Reading an antibody interface with RsfS

A tryptophan sat on a strand of the ribosomal silencing factor RsfS from Microthrix, amid a patch of aromatic and aliphatic side chains. The site also included acidic strand residues, a loop rich in valine, and a largely helical stretch bearing arginines.

Target sequence: MTLETDELTNLDVDTVALARAASFAADAKDGAAIEVLDVSGVQVMCDVFVLVSGRTERQVKAIADEVEAVVRERTGRTPQSVEGRDSLRWVLLDYGDVIVHAFVEEDRGYYRLERLYGDVPRLQWQ

Starting antibody Fv: VH: QVQLVQSGAEVKKPGSSVKVSCKASGGIFDMALYHWVRQAPGQGLEWIGRIIPFRDRTNYNQKFKGRATITADKSTSTAYMELSSLRSEDTAVYYCARSDILSFYYFQYWGQGTLVTVSS VL: QIQLTQSPSSLSASVGDRVTITCSASSSVSLIYWYQQKPGKAPKAWIYYTDELESGVPSRFSGSGSGTDYTLTISSLQPEDFATYYCQQYSNFTFTFGGGTKVEIK

The predicted pose of the binder on its target:
Amino acid sequence: MTLETDELTNLDVDTVALARAASFAADAKDGAAIEVLDVSGVQVMCDVFVLVSGRTERQVKAIADEVEAVVRERTGRTPQSVEGRDSLRWVLLDYGDVIVHAFVEEDRGYYRLERLYGDVPRLQWQ
Amino acid sequence: QVQLVQSGAEVKKPGSSVKVSCKASGGIFDMALYHWVRQAPGQGLEWIGRIIPFRDRTNYNQKFKGRATITADKSTSTAYMELSSLRSEDTAVYYCARSDILSFYYFQYWGQGTLVTVSS
Amino acid sequence: QIQLTQSPSSLSASVGDRVTITCSASSSVSLIYWYQQKPGKAPKAWIYYTDELESGVPSRFSGSGSGTDYTLTISSLQPEDFATYYCQQYSNFTFTFGGGTKVEIK
Repeated sequence: MTLETDELTNLDVDTVALARAASFAADAKDGAAIEVLDVSGVQVMCDVFVLVSGRTERQVKAIADEVEAVVRERTGRTPQSVEGRDSLRWVLLDYGDVIVHAFVEEDRGYYRLERLYGDVPRLQWQ
Repeated sequence: QVQLVQSGAEVKKPGSSVKVSCKASGGIFDMALYHWVRQAPGQGLEWIGRIIPFRDRTNYNQKFKGRATITADKSTSTAYMELSSLRSEDTAVYYCARSDILSFYYFQYWGQGTLVTVSS
Repeated sequence: QIQLTQSPSSLSASVGDRVTITCSASSSVSLIYWYQQKPGKAPKAWIYYTDELESGVPSRFSGSGSGTDYTLTISSLQPEDFATYYCQQYSNFTFTFGGGTKVEIK
């Protein structure tokens, strides 16, 4: 289990802990391109994005299910809302301070996230 | 493909209010932001504000704070903008626009516009 | 909040001309977005992320710039390109538009 790191920004310790639990869960289901972004300086709705790709809708479902399970187990928290379950091409888990985005890999490149969020801090999650 | 269909033109008297609707189809209503932008005759575009429906959260251009109220109804996939204490300067075409929750920085889809005329 | 100043406010040009429109920000921005609007119609998303063309936008259009200075260029103006072009930015949780540049037939 990955130890919590020291706070690198103004983020709440509980926020970082949730993001790391989600990242661990996504990795356990072979999620690809896992990134933890400190978006608190640009986003109005949350402080952290956790991004992860799966190769198929089935894997996206497995990632999302594992994130919910591990985050609940480790932090006691459940999502305030979940979007995209019907299609499973883009699933959004909204925890308030953290939003987890799980994409089918094929669709992720469309958003050009490296251009939008290239300058925001990345948090270590391993 | 996302489509935004707005309510019809309105003629209003000074001091009254107007409520314009914007019905969305062809996407997931909650995975987007809905903006309101106006354009007075012969003038440029002016952002009024936006709503994030899945959080029910709004933000407004300071110019309109206190007069504009933006809401959303998830059950009908409809966003609304109400502007109160109308003045003749509020005569404009009012557009709704949609941006993606991830790339919310620009307005990919626009409604057809709603003309609001304020005259005595 | 950041002000966007477009230049020129209007221009007259002939079919085949190279047209350049500028958008100057009052302080540095990361990305600029462009919209095309024809009379009586809603704006259309035209260029996003400074230099990416929306689907269906002809390759004669291009965007460029960084910091405070951004441009939209039409390499060889066509009859369907006569319209008003607006730039837009997001910063400090607000959206602002430039004043627009009207491209008219000479």

Every structure here, and every gain, loss or tie, was estimated by computation rather than measured. Numbering runs sequentially along each chain. Binder residues are marked heavy or light, and unmarked residues belong to the target.

At the start, heavy M31, I101 and L102 lay against that tryptophan, W90. CDR-H2 met V44, M45 and D94, while CDR-L2 faced R112 and R115. Each design was built on the best so far, called the reference, and compared with it.

Design 1. Heavy Y105T, in CDR-H3, came out ahead in the prediction. Threonine kept the tyrosine's contact with L116, while heavy L102 reached L113 and heavy S103 gained a hydrogen bond to the Y111 backbone. The smaller, neutral side chain may have let the loop settle against the helical stretch. This design became the reference.

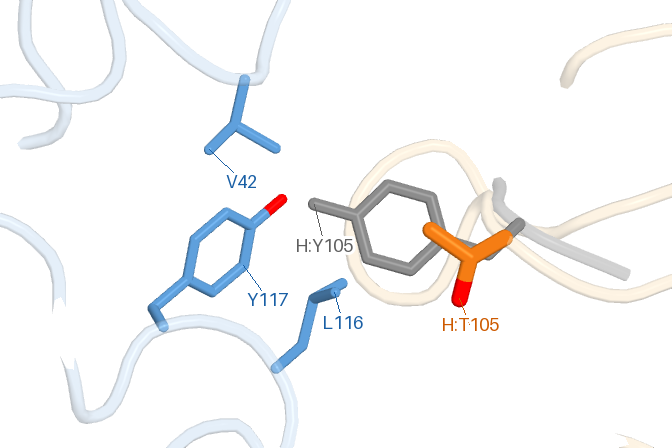
Heavy Y105T is shown with the old side chain in gray, the new one in orange, and target V42, L116 and Y117 in blue. Only one of the repeated predictions is pictured each time, with dashes for its possible hydrogen bonds; the description keeps to bonds found in a majority of the models.

Design 2. With heavy M31Y/L33Y, in CDR-H1, the modelled interface improved greatly. Heavy Y31 gave up methionine's contact with W90, kept E83 and L92, and added M45 and a hydrogen bond to D94. Heavy L33 had only grazed M45, whereas tyrosine lay against V44 and hydrogen-bonded to Q43. A ring tipped with a hydroxyl can suit such mixed surfaces, but neither substitution could be credited alone. Both were carried forward.

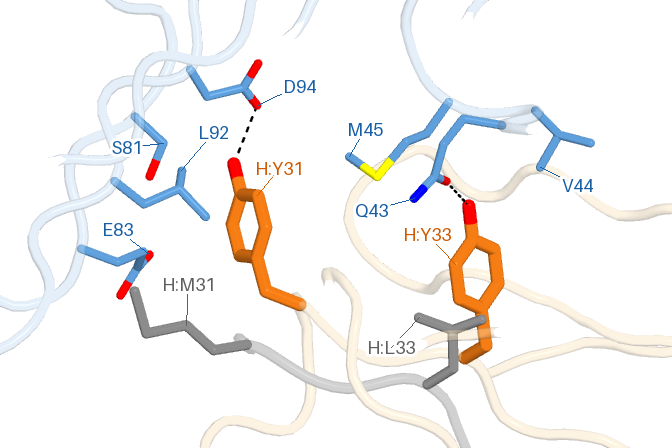
Heavy M31Y/L33Y is shown with target Q43, V44, M45, E83, L92 and D94.

Design 3. Light E52L, in CDR-L2, left predicted binding about the same. Glutamate's salt bridges to R112 and R115 gave way to simple packing against R112, and light F93 lost touch with Q43. Exposed salt bridges often yield little net benefit because water competes for the charges, which may explain the tie. The reference kept glutamate.

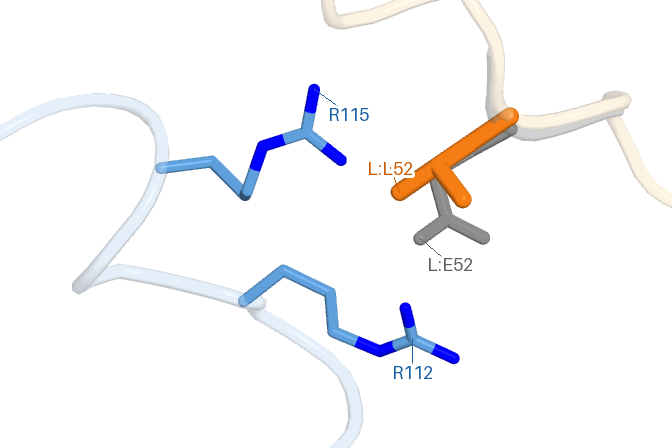
Light E52L is shown beside target R112 and R115.

Design 4. Heavy L102F with light L31K was predicted to diminish binding sharply. Phenylalanine retained leucine's contacts with F49, W90, H101, F103 and L113 and added Y111, but the backbone hydrogen bond to Y117 disappeared. In CDR-L1, lysine abandoned leucine's packing against L116 and scarcely reached R115. The ring may have displaced CDR-H3, or a positive charge may have been unwelcome near the arginines. Neither substitution was kept.

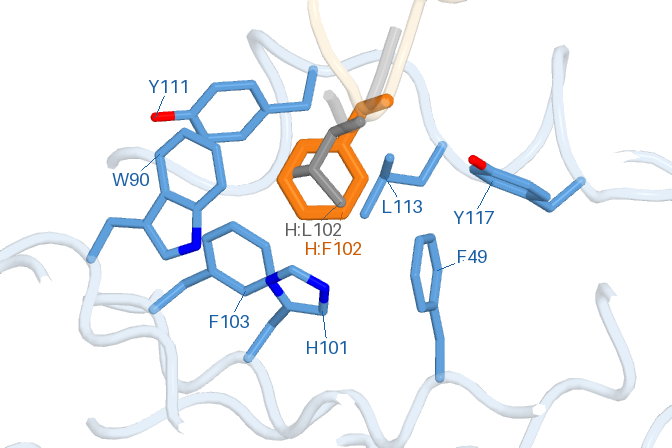
Heavy L102F is shown among target F49, W90, H101, F103, Y111, L113 and Y117.

Design 5. Heavy T105D was inferior by the score. Aspartate still touched L116, as threonine had, while heavy R50 lost contact with V44. Holding a charge against a leucine probably cost hydration without supplying a partner in return. Threonine stayed.

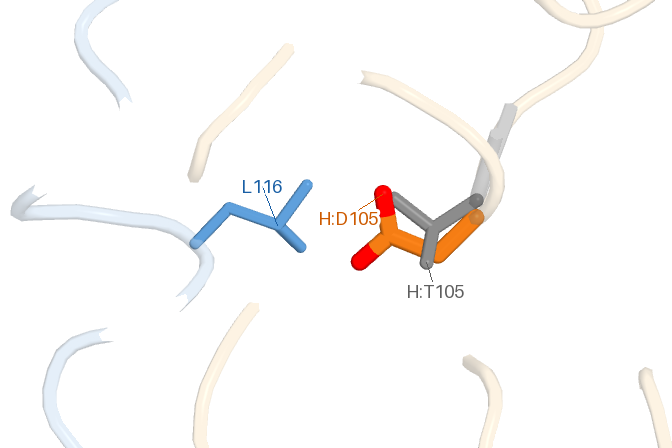
Heavy T105D is shown next to target L116.

Design 6. Heavy I101F/F104S, both in CDR-H3, came out behind in the prediction. Heavy F101 kept the backbone hydrogen bond to Q43 and the M45 contact, but exchanged W90 for F49, L92, I99 and H101. Heavy S104 offered a hydrogen bond to Q43 where the ring had covered V42, Q43, L116 and Y117. Losing that cover may have outweighed the new packing, although the effects were not separated. The reference stood.

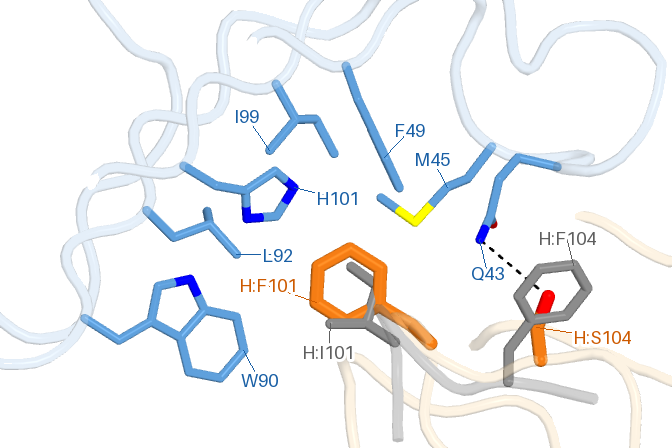
Heavy I101F/F104S is shown with target Q43, M45, F49, W90, L92, I99 and H101.

Design 7. Pairing heavy I52V with light F93L was expected to hurt. Valine preserved the CDR-H2 contact with M45. In CDR-L3, however, phenylalanine had lain along the target loop from G41 to V44, and leucine merely brushed V44. The missing flat ring seemed the likelier cause, and the pair was dropped.

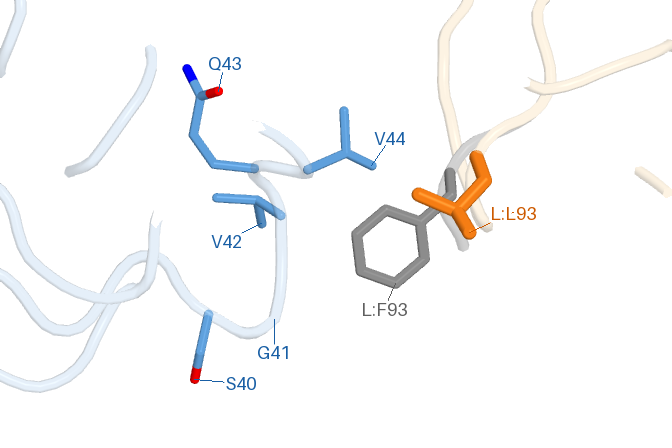
Light F93L is shown along the target loop from S40 to V44.

Design 8. Heavy Y31L/R55W was predicted to boost binding. In CDR-H2, heavy R55 had formed a salt bridge with D94 and hydrogen bonds to the M45 and G96 backbones. Tryptophan instead rested against M45, D94 and I99 and hydrogen-bonded to D94, as heavy Y31 had done before. Heavy L31 touched only E83. An indole offers a broad nonpolar face and a hydrogen-bond donor, a plausible match for an acid among hydrophobic neighbours. Both substitutions entered the reference.

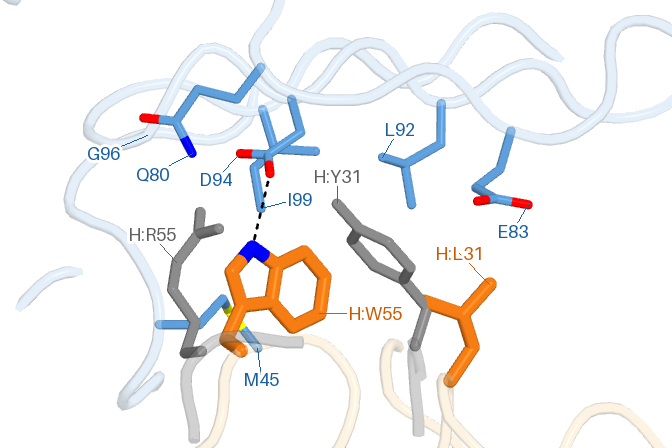
Heavy Y31L/R55W is shown with target M45, E83, L92, D94, G96 and I99.

Design 9. On reversion by heavy W55R alone, the modelled interface deteriorated. Arginine recovered its salt bridge and backbone hydrogen bonds but did not reach I99, and heavy Y33 lost M45. This isolated a benefit of tryptophan alongside heavy L31, suggesting that its packing was worth more here than charge pairing. Tryptophan was retained.

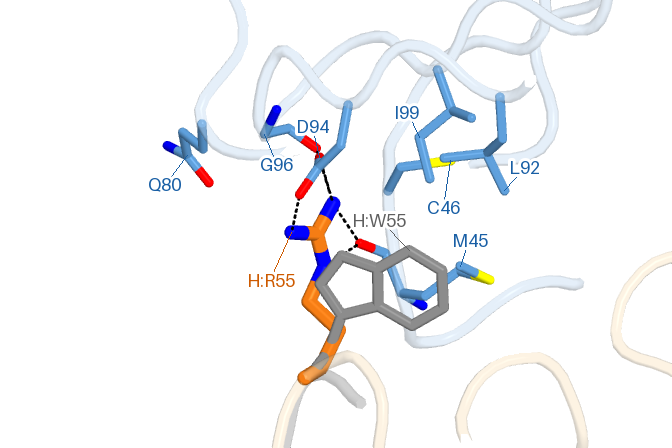
Heavy W55R is shown near target M45, D94, G96 and I99.

Design 10. Heavy L31Y/R57I came out far behind in the prediction. Tyrosine added a hydrogen bond to the existing E83 contact, and isoleucine in CDR-H2 packed against V44 and M45, which arginine had hardly reached. These apparent gains did not explain the result. The reference was unchanged.

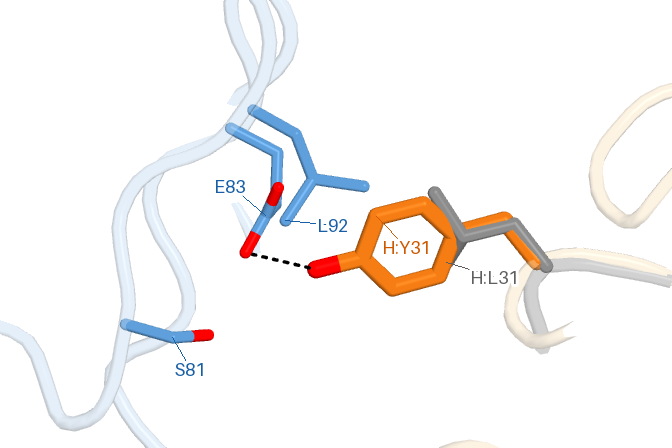
Heavy L31Y is shown with target S81, E83 and L92.

Design 11. Heavy F54V, in CDR-H2, was expected to hurt considerably. Phenylalanine had rested on S81 and E83, whereas valine only skimmed D94. Heavy W55 also lost its hydrogen bond to D94, and heavy I101 came away from W90. The ring may therefore have positioned its neighbours as well as covering the strand, and it stayed in the reference.

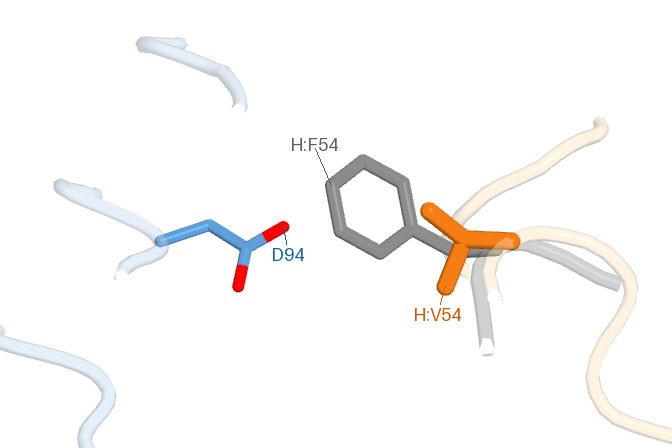
Heavy F54V is shown near target D94, with the old binder laid onto the new pose.

Design 12. Heavy L31Y by itself was markedly inferior by the score. Tyrosine touched E83 as leucine had and added a hydrogen bond to S81, so the contacts offered no clear cause. The same residue had been part of a large predicted gain in design 2, when heavy R55 was present. Perhaps tyrosine and heavy W55 competed for room near D94. Leucine remained.

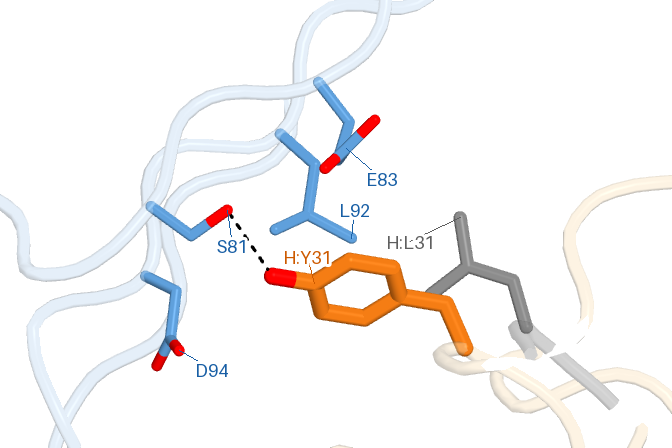
Heavy L31Y is shown with target S81, E83, L92 and D94.

Design 13. Heavy L102T was predicted to diminish binding greatly. Leucine had nestled among F49, W90, H101, F103 and L113, but the variant could not be placed reliably, leaving its contacts unknown. A shorter, polar side chain would probably fill this hydrophobic pocket poorly. It was not adopted.

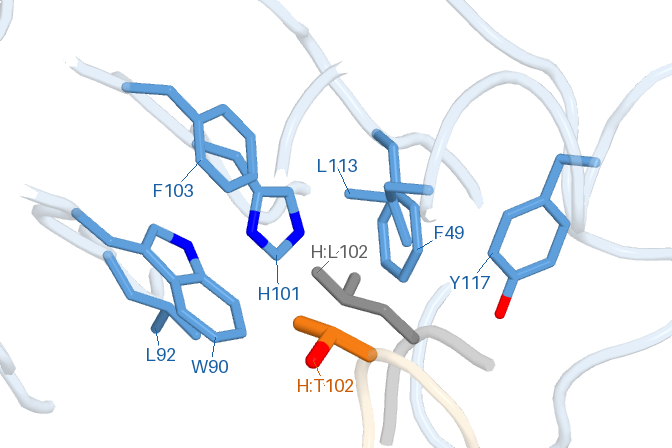
Heavy L102T is shown with target F49, W90, H101, F103, L113 and Y117.

Design 14. Under heavy L31Y/F54V, the modelled interface deteriorated severely. Tyrosine extended beyond E83 to S81, L92 and D94, hydrogen-bonding to the last, while heavy W55 lost its own bond to D94. Valine again surrendered the ring's contacts with S81 and E83. Shrinking a neighbour thus did not rescue the tyrosine, and neither substitution was kept.

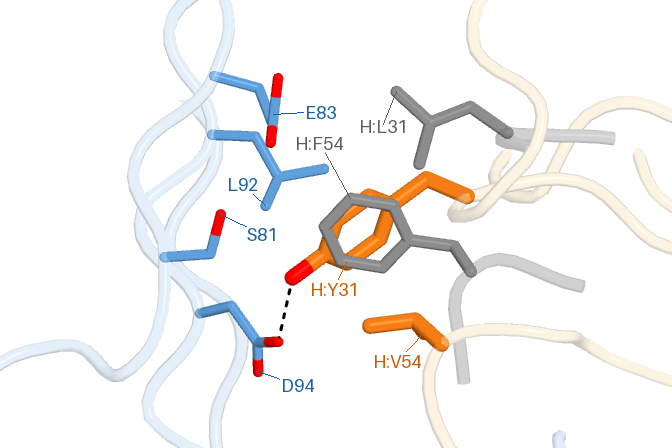
Heavy L31Y/F54V is shown beside target S81, E83, L92 and D94.

Design 15. Heavy W55R/R57I was inferior by the score. Arginine again traded the I99 contact for its salt bridge and backbone hydrogen bonds, and isoleucine firmed up a marginal contact with V44. The outcome resembled that of heavy W55R alone, suggesting that heavy I57 offered little compensation. The reference held.

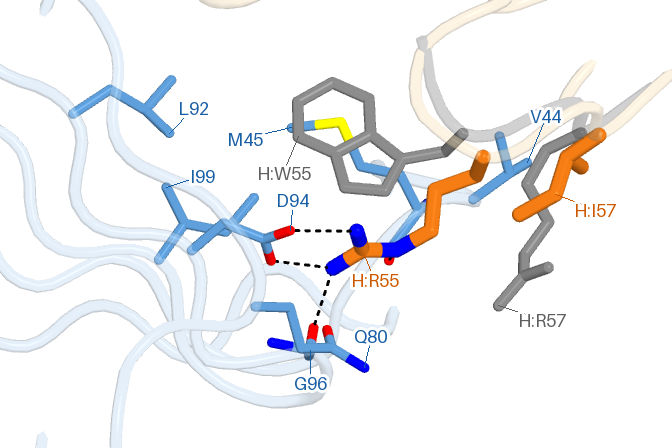
Heavy W55R/R57I is shown with target V44, M45, D94, G96 and I99.

Design 16. Heavy W55I fell far behind in the prediction. Isoleucine kept M45 but lost both I99 and the bond to D94. Hydrophobicity alone was apparently insufficient: tryptophan and arginine could each reach and engage the acid, and both fared better. The substitution was discarded.

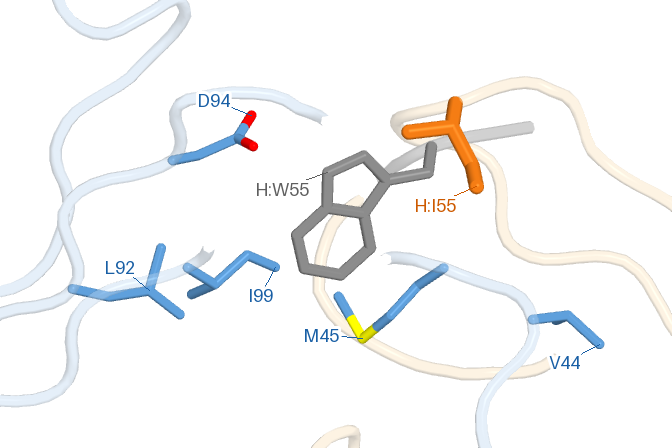
Heavy W55I is shown near target V44, M45, L92, D94 and I99.

Design 17. Heavy L102G with light F93T was expected to hurt badly. No dependable structure of the complex emerged, so new contacts could not be read. Glycine removed the side chain that had occupied the W90 pocket, and threonine replaced the ring along G41 to V44. Either loss could have contributed, and neither substitution was carried forward.

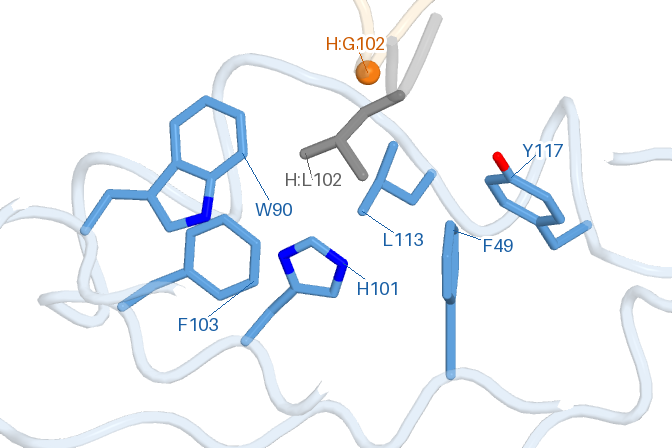
Heavy L102G is shown with target F49, W90, H101, F103, L113 and Y117, with the variant laid onto the earlier design's pose.

Design 8 was the best overall. It differed from the start by heavy M31L/L33Y/R55W/Y105T, came out far ahead of it in the prediction, and had a confidently modelled interface.

Final sequence: VH: QVQLVQSGAEVKKPGSSVKVSCKASGGIFDLAYYHWVRQAPGQGLEWIGRIIPFWDRTNYNQKFKGRATITADKSTSTAYMELSSLRSEDTAVYYCARSDILSFTYFQYWGQGTLVTVSS VL: QIQLTQSPSSLSASVGDRVTITCSASSSVSLIYWYQQKPGKAPKAWIYYTDELESGVPSRFSGSGSGTDYTLTISSLQPEDFATYYCQQYSNFTFTFGGGTKVEIK

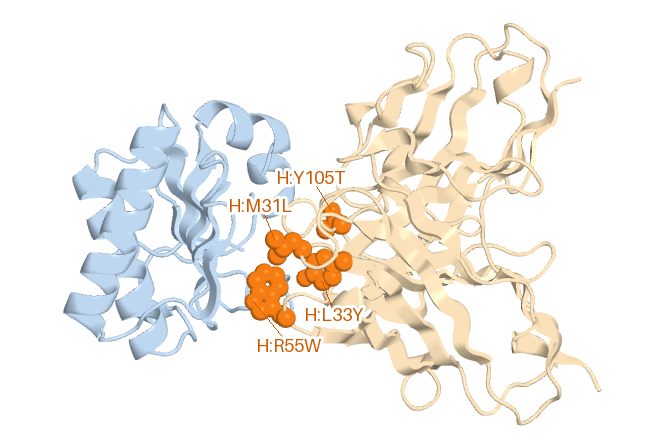
The whole final complex is shown with the target in pale blue, the binder in pale orange, and side chains that differ from the start as orange spheres.

Against this target, the predictions favored leucine at heavy 102, seated in the W90 pocket with its backbone bonded to Y117 and flanked by hydrophobic heavy I101 and F104. Near the acidic strand residues, they favored tryptophan at heavy 55 to span M45, D94 and I99, phenylalanine at heavy 54, and, in that company, leucine at heavy 31. The preferred models covered the G41 to M45 loop with aromatic rings, including heavy Y33 and light F93, although those positions were only varied in pairs. Small, neutral threonine suited heavy 105 beside L116. Light Y49, D51 and E52 met the arginines, though the charge at light 52 appeared dispensable.

The predictions argued against small or polar residues at heavy 102, and possibly bulkier ones too, against aspartate beside L116, against trimming the rings at heavy 54 and 55, and against tyrosine at heavy 31 alongside heavy W55. Overall, they favored well-fitted nonpolar and aromatic side chains over simply adding hydrogen bonds or salt bridges.